Q: The target is acylphosphatase, with this sequence: MPRYEIIVKGRVQGVGFRAFTESIADKLGIKGYVKNLPDGTVEVVAEGDERALKELCSSLKAGPSMAYVDDLDIIEKEYTGEFRGFSVKF

The starting binder is an antibody Fv: VH: QVQLVQSGAEVKKPGSSVKVSCKASGGFFSLSVISWVRQAPGQGLEWMGGIYRVLDTANYAQKFQGRVTITADESTSTAYMELSSLRSEDTAVYYCARDSDERKRVSLRGFVDEDIWGQGTTVTVSS VL: QSALTQPASVSASPGQSITISCTGTSSDIGDDAPFSWYQQHPGKAPKLLIFDDSKRPSGVSHRFSGSKSGNTASLTISGLQAEDEADYYCSSYTRKGLMVFGTGTKVTVL

The two are predicted to dock like this:
Amino acid sequence: MPRYEIIVKGRVQGVGFRAFTESIADKLGIKGYVKNLPDGTVEVVAEGDERALKELCSSLKAGPSMAYVDDLDIIEKEYTGEFRGFSVKF
Amino acid sequence: QVQLVQSGAEVKKPGSSVKVSCKASGGFFSLSVISWVRQAPGQGLEWMGGIYRVLDTANYAQKFQGRVTITADESTSTAYMELSSLRSEDTAVYYCARDSDERKRVSLRGFVDEDIWGQGTTVTVSS
Amino acid sequence: QSALTQPASVSASPGQSITISCTGTSSDIGDDAPFSWYQQHPGKAPKLLIFDDSKRPSGVSHRFSGSKSGNTASLTISGLQAEDEADYYCSSYTRKGLMVFGTGTKVTVL
């Protein structure tokens, strides 16, 4: 079971991105978190089935209607099992 | 240990199409990007396009937009490049290439390092 | 024309160092786009030598080093050896995020 650490770049803060991500992750059974970073990017840390993670990445690239996603930077890491659900971090 | 094995040489008539296969042996990584690069005789390398496996989408060089289609079949670990409306200037060696499994990173803006290359497929277009 | 220009050829004697430049225009090459370098022997597929401007893949000799300043990347081959005789290509990305190869440099070992 893989772990993806994702940086979402573009006009992605203040546009409902974190709530959008949480909704998608919950539907897909993905565990982890989404967080705004000080540099204006959004961090998504996700653990789940590979097919679910690919679908999450597709949804993040599209983004919510008010967002403009310029890039995703995706790193695969070792699965940790540390998450019990998917949460929004502040 | 990962190898890319391409289909054999082809001789084609102008106006026809060619479809080249590229089979990965030893596995296929979900974050891999598979690119197609050609080299005409005595010429340099020319990027044609690539398929981003994480999104299952392809990007193409503007020169080939509308003539090239790049696809992949995960069940056979095979990528394909189809070039239509062939002309004599399409005579070249066609390579598939991908990033290494050891690099577990991708950027969807296309910053990819082609570490593993197929052996090349010669396509000759002659009248 | 390629957006990345390299010298057509460079020659030097064994043991010498050479540097190959790869220059893009600011209108064509993306801001902060990374550069890579490839070696190609005759009849062979290209081999990755440098990625992310200056990093070497596992198994590539420390005789190969890369650097970047603005839109110009450089590949340096120190301690030139006979097997270094090959064609060398840089690559980077356009402002639209599409990959592009340099014009290529033939290295001759005298």

Where do they meet?

A: The site combines a helical surface, including target Glu50, Lys54, Cys57 and Ser58, with strand residues Tyr4 and the acidic stretch from Asp70 to Glu76. The heavy chain (HC) makes the contacts, rather than the light chain (LC). CDR-H3 pairs its backbone with that stretch, while CDR-H1 and CDR-H2 cover the neighboring surface.

Antibody residues carry a chain label here, and unlabeled ones are the target's. Numbering is sequential along each chain. All structures and binding effects are computed, and none is measured experimentally.

Q: The first step changes HC valine 54 to methionine and HC arginine 109 to lysine. What happens?

A: The pair is computed to be unfavorable. HC Val54 rests against target Cys57 and Ile74, and HC Arg109 forms a salt bridge with Asp70. Methionine is longer than valine, and lysine keeps the charge without arginine's broad guanidinium group. Either could matter, but the variant has no reliable placement to inspect. The starting design remains the current lead.

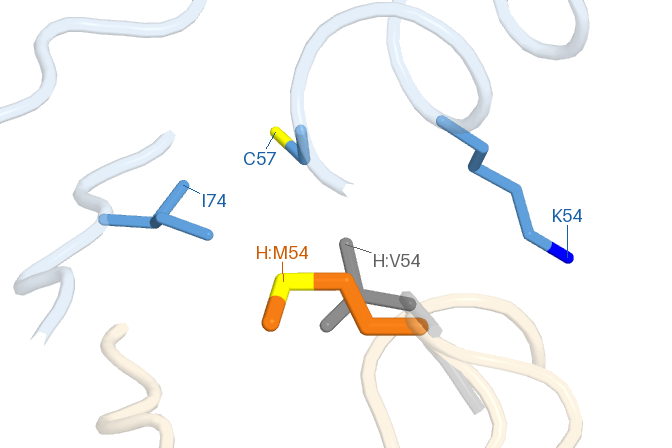
HC valine 54 to methionine is shown near target Lys54, Cys57 and Ile74, with the old side chain gray, the new one orange and the target residues blue. In every panel, a dashed line is a polar contact in that particular model; only those that persist from model to model count as bonds in the text.

Q: What about HC serine 107 to glycine with HC leucine 108 to isoleucine?

A: These mutations are predicted to destabilize the complex and are dropped. HC Ser107 hydrogen-bonds to target Asp71, while HC Leu108 touches Leu72 and pairs with its backbone. The new contacts are uncertain, but glycine removes a hydroxyl and adds flexibility, and isoleucine branches nearer the backbone, so the pairing may suffer.

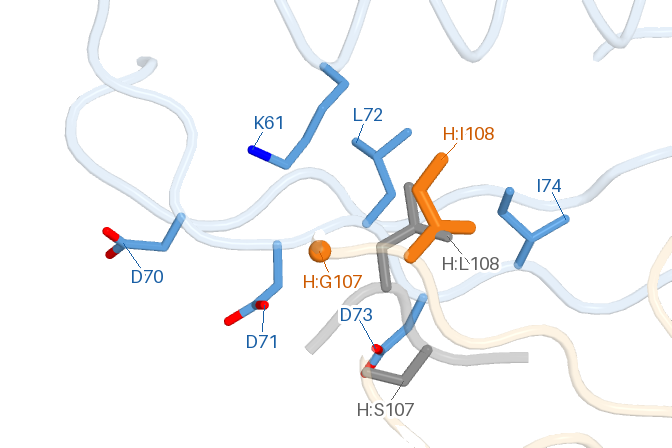
HC serine 107 to glycine and HC leucine 108 to isoleucine appear with target Lys61 and Asp70 through Ile74.

Q: And HC serine 32 to aspartate with HC glutamate 102 to serine?

A: This step is computed to be favorable and becomes the current lead. Neither position touches the target steadily, before or after, so direct contacts don't explain the gain, and neither mutation can be credited alone.

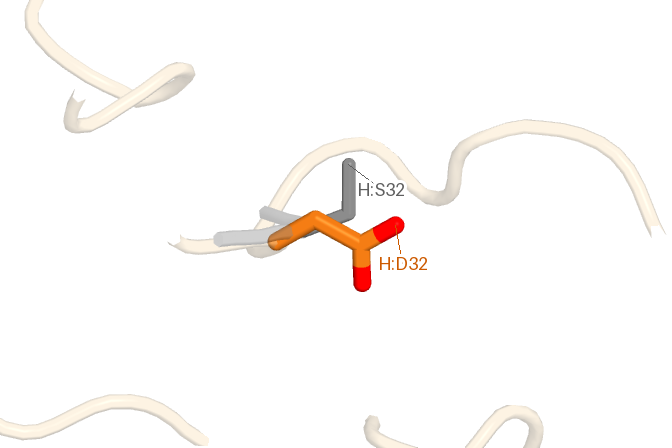
HC serine 32 to aspartate is shown, with no target residue near enough to draw.

Q: How do HC leucine 31 to asparagine and HC leucine 108 to tryptophan fare?

A: They are predicted to destabilize the complex greatly. In the current lead, HC Leu31 lies against target Tyr4 and Ile74, and HC Leu108 against Lys61 and Leu72. Asparagine would bring a polar amide to a hydrophobic patch, and tryptophan may be too bulky. Both are inferences, since no dependable bound structure emerges.

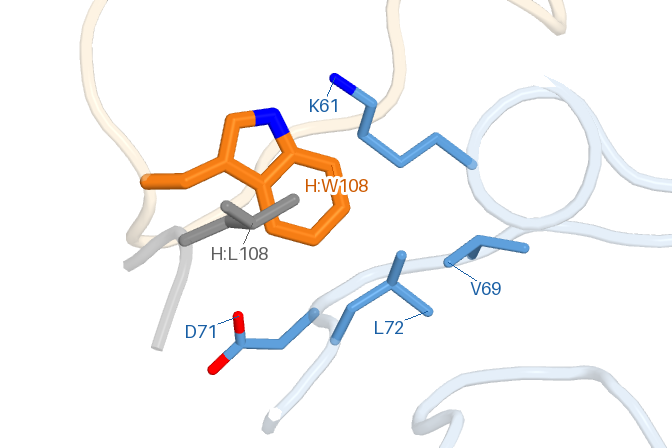
HC leucine 108 to tryptophan is drawn beside target Lys61, Val69, Asp71 and Leu72.

Q: What comes of HC leucine 31 to valine plus HC arginine 109 to phenylalanine?

A: The combination is computed to be strongly unfavorable, and its geometry is unresolved. The shorter valine may not reach target Tyr4 and Ile74. HC Arg109 lies along Asp70 and Asp71, an acidic surface that probably suits a positive side chain better than an aromatic ring.

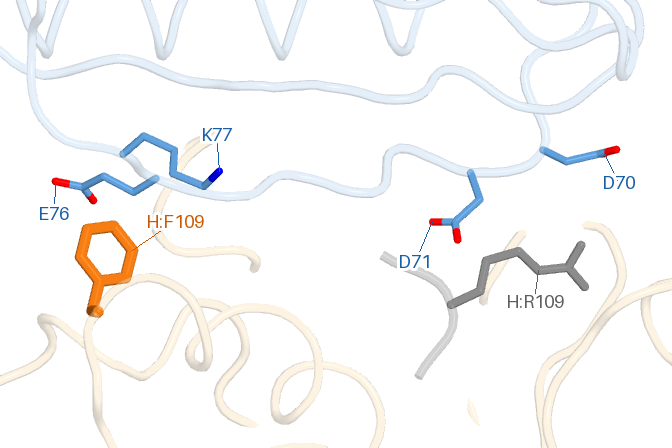
HC arginine 109 to phenylalanine is overlaid on the earlier pose, with target Asp70, Asp71, Glu76 and Lys77.

Q: Suppose the mutations are HC arginine 53 to aspartate and HC valine 54 to threonine?

A: A large destabilization of the complex is predicted. HC Arg53 sits near target Lys54, another positive charge, so reversing it might seem helpful. However, threonine also puts a hydroxyl where HC Val54 meets Tyr4, Cys57 and Ile74, and burying a polar group can be costly. The variant cannot be placed reliably, and either change could be responsible.

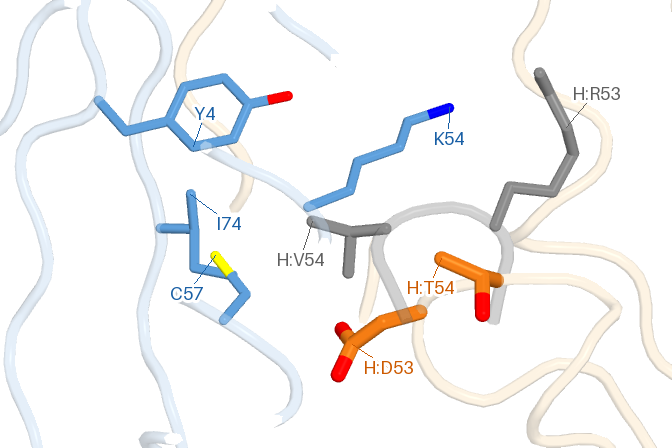
HC arginine 53 to aspartate and HC valine 54 to threonine are laid onto the earlier pose near target Tyr4, Lys54, Cys57 and Ile74.

Q: What about HC arginine 105 to valine with HC arginine 109 to alanine?

A: That is computed to be highly unfavorable, so the current lead stands. HC Arg105 forms a salt bridge with target Asp73 and leans on Ile75, while HC Arg109 covers Asp70 and Asp71. The replacement contacts are unknown, but losing two long, positive side chains plausibly spoils the match to this acidic strand.

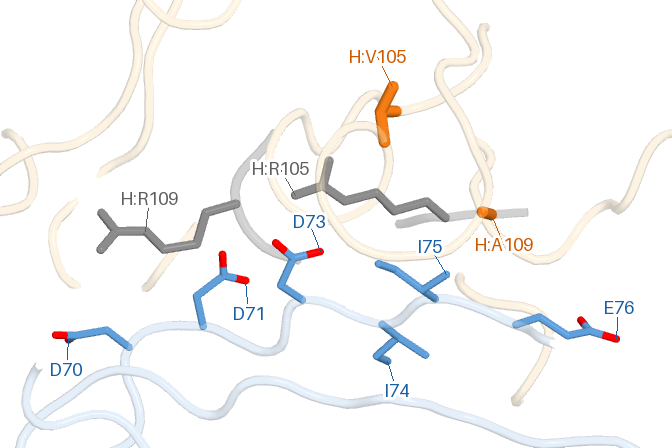
HC arginine 105 to valine and HC arginine 109 to alanine appear on the earlier pose, along target Asp70, Asp71, Asp73 and Ile75.

Q: And HC leucine 108 to methionine with HC arginine 109 to isoleucine?

A: Together they are predicted to destabilize the complex severely. Both original residues make backbone hydrogen bonds with target Asp71, and HC Leu108 also pairs with Leu72. The substitutes could in principle keep those bonds, which points toward side-chain shape or lost charge, though there is no trustworthy pose to confirm it.

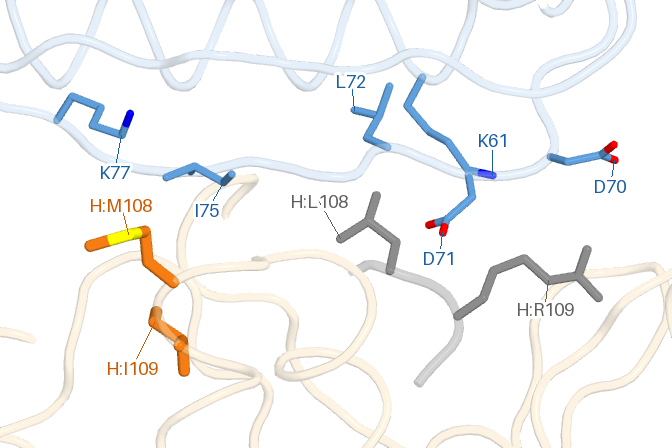
HC leucine 108 to methionine and HC arginine 109 to isoleucine are superimposed on the earlier pose, with target Lys61, Asp70, Asp71 and Leu72.

Q: What follows from HC valine 54 to isoleucine and HC glutamate 114 to lysine?

A: The step is predicted to stabilize the complex, and both mutations join the current lead. HC Ile54 keeps valine's contacts with target Tyr4, Cys57 and Ile74 and also reaches target Lys54. Its extra carbon may fill the space better while preserving a branched, nonpolar shape. Meanwhile, HC Ser30 trades a hydrogen bond to Glu76 for one to Glu50. HC position 114 has no steady contact in either form, but its charge reversal could still contribute.

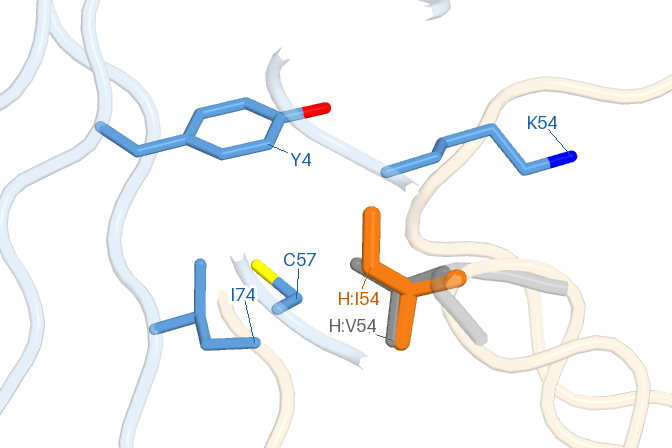
HC valine 54 to isoleucine is shown among target Tyr4, Lys54, Cys57 and Ile74.

Q: How about HC arginine 105 to leucine and HC arginine 109 to valine?

A: This pair is computed to be very unfavorable and yields no clear binding arrangement. Leucine might still touch target Ile75, but it cannot replace the salt bridge to Asp73, and valine offers Asp71 no positive charge. This again suggests that at least one of the arginines matters.

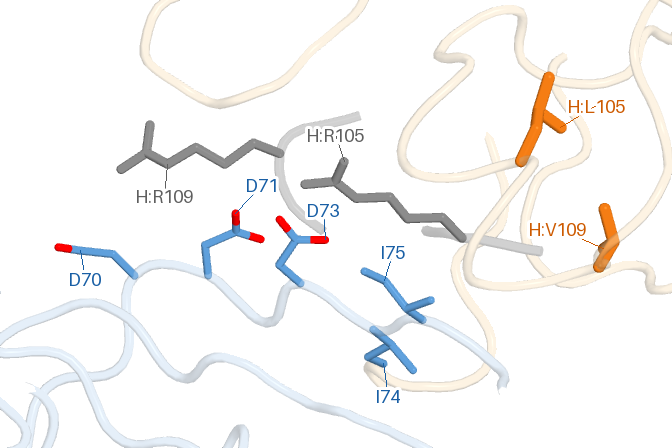
HC arginine 105 to leucine and HC arginine 109 to valine are mapped onto the earlier pose beside target Asp70, Asp71, Asp73 and Ile75.

Q: What does HC lysine 104 to phenylalanine do alone?

A: It is predicted to destabilize the complex sharply. HC Lys104 lies against target Glu76, and their backbones share a hydrogen bond. Where phenylalanine would settle is unclear, but a rigid, neutral ring probably suits that acidic neighbor less than a flexible, positive chain does.

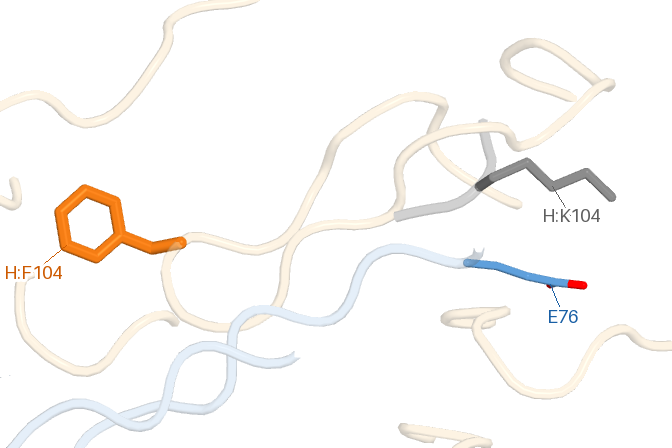
HC lysine 104 to phenylalanine is set on the earlier pose next to target Glu76.

Q: And HC serine 30 to threonine with HC valine 112 to threonine?

A: These are computed to be favorable and are carried forward. HC Thr30 keeps serine's hydrogen bond and close contact with target Glu50, adding a methyl group while retaining the hydroxyl. HC position 112 makes no persistent contact either way. Framework HC Glu74 now approaches the similarly charged Glu50, hardly an obvious benefit, so the contacts leave this gain unexplained.

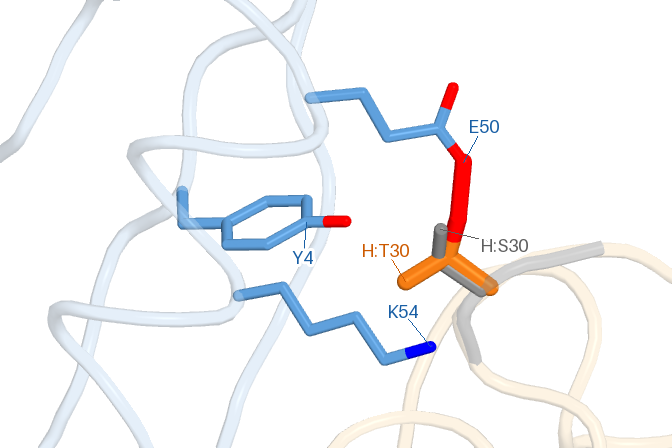
HC serine 30 to threonine is drawn with target Tyr4, Glu50 and Lys54.

Q: What happens with HC lysine 104 to arginine and HC leucine 108 to histidine?

A: The complex is predicted to be strongly destabilized. In the current lead, HC Lys104 pairs with the backbone of target Glu76, and HC Leu108 nestles against Lys61 and Leu72. Arginine preserves charge, whereas histidine replaces a hydrophobic chain with a polar ring. That makes histidine a plausible cause, but it isn't isolated, and the new contacts are undetermined.

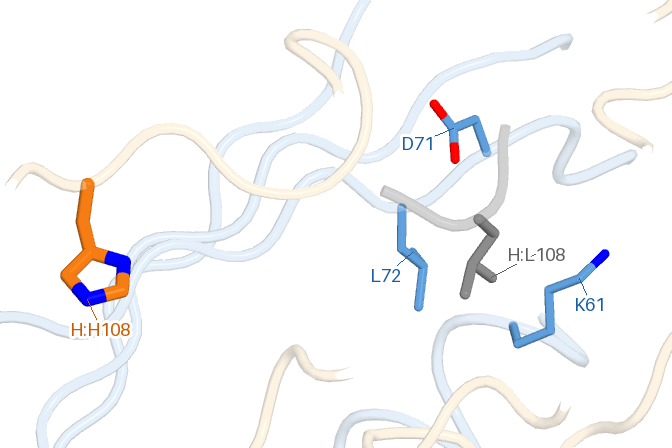
HC leucine 108 to histidine is overlaid on the earlier pose near target Lys61, Asp71 and Leu72.

Q: What about HC lysine 104 to glutamate?

A: This mutation is computed to be highly unfavorable, with no convincing docked structure. Lysine's backbone bond to target Glu76 needs no particular side chain, but glutamate would bring negative charge to an acidic strand. Together with the phenylalanine result, this suggests that positive charge helps here.

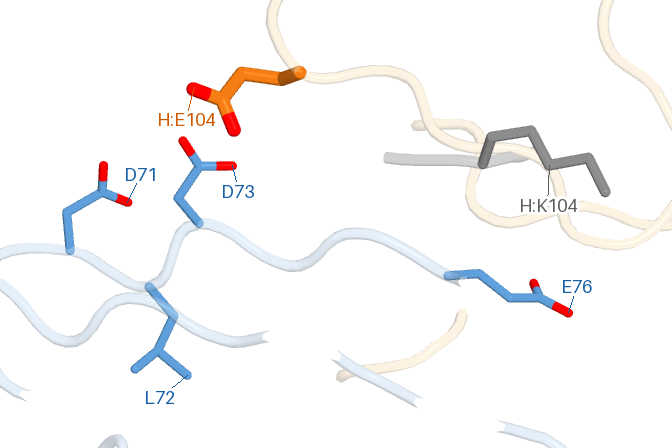
HC lysine 104 to glutamate appears on the earlier pose with target Asp71, Leu72, Asp73 and Glu76.

Q: How do HC leucine 31 to phenylalanine and HC leucine 55 to proline fare?

A: They are predicted to destabilize the complex greatly, leaving the current lead in place. HC Leu31 touches target Ile74, and HC Leu55 spans Cys57, Ser58 and Lys61. Phenylalanine might crowd its spot, while proline has less reach and could bend CDR-H2. The modelled complex is too uncertain to tell.

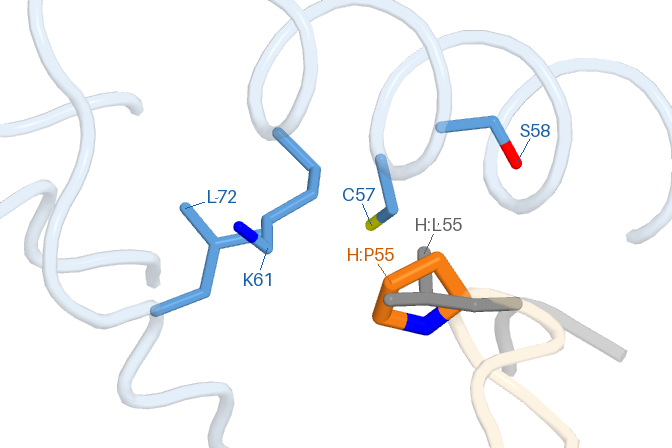
HC leucine 55 to proline is shown with target Cys57, Ser58, Lys61 and Leu72.

Q: And HC aspartate 115 to asparagine?

A: It is predicted to stabilize the complex and becomes the current lead. Neither residue contacts the target steadily. Elsewhere, HC Leu55 gains a backbone hydrogen bond with Ser58 but stops packing against Ser58 and Lys61, and HC Leu31 loses touch with Ile74. The benefit is presumably indirect, perhaps through loop shape or a less negative CDR-H3.

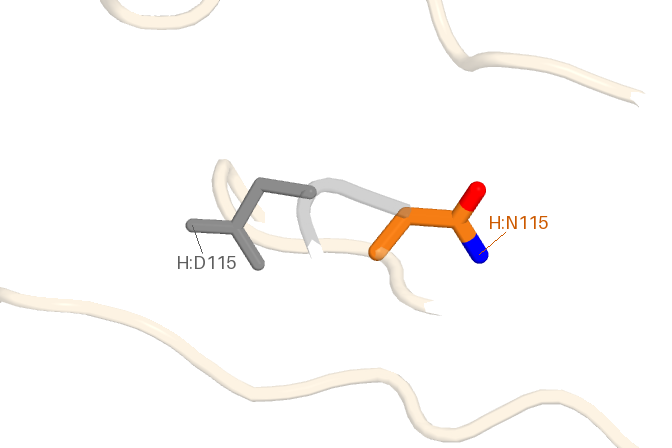
HC aspartate 115 to asparagine is shown, with no target residue close enough to include.

Q: Which design is best overall?

A: It is the one from that step: VH: QVQLVQSGAEVKKPGSSVKVSCKASGGFFTLDVISWVRQAPGQGLEWMGGIYRILDTANYAQKFQGRVTITADESTSTAYMELSSLRSEDTAVYYCARDSDSRKRVSLRGFTDKNIWGQGTTVTVSS VL: QSALTQPASVSASPGQSITISCTGTSSDIGDDAPFSWYQQHPGKAPKLLIFDDSKRPSGVSHRFSGSKSGNTASLTISGLQAEDEADYYCSSYTRKGLMVFGTGTKVTVL

Its predicted binding is far more favorable than the starting design's, and its interface is modelled with confidence. It carries HC Thr30, HC Asp32, HC Ile54, HC Ser102, HC Thr112, HC Lys114 and HC Asn115, with the LC unchanged.

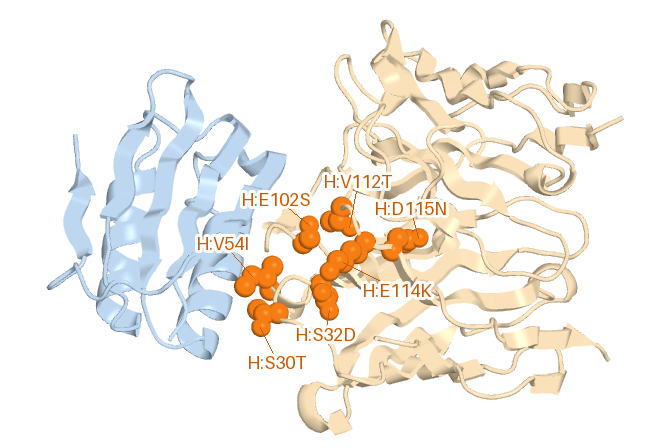
The whole final complex is shown with the target pale blue, the binder pale orange and the side chains that differ from the start as orange spheres.

Q: What does this target want from a binder?

A: The predictions favor a CDR-H3 that pairs with the target strand, joining the backbones of HC Lys104, HC Val106 and HC Leu108 to Glu76, Ile74 and Leu72. They favor keeping positive side chains along it, with HC Lys104 by Glu76, HC Arg105 bridging to Asp73 and HC Arg109 beside Asp71. Only the lysine has support from single mutations.

Next to the strand, they favor aliphatic side chains: HC Leu31 on Tyr4, HC Leu55 on Cys57, and HC Ile54 among target Tyr4, Lys54, Cys57 and Ile74. A small hydroxyl-bearing residue at HC position 30 serves Glu50, while HC Asp56 and HC Glu74 form salt bridges with target Lys54.

The predictions argue against stripping those positive charges or replacing HC Leu31 and HC Leu108, although the leucines only ever change alongside another residue. Every favorable step removes a negative charge or a hydrophobic side chain from a CDR-H3 position without steady target contact, and changes the contacting residues conservatively or not at all.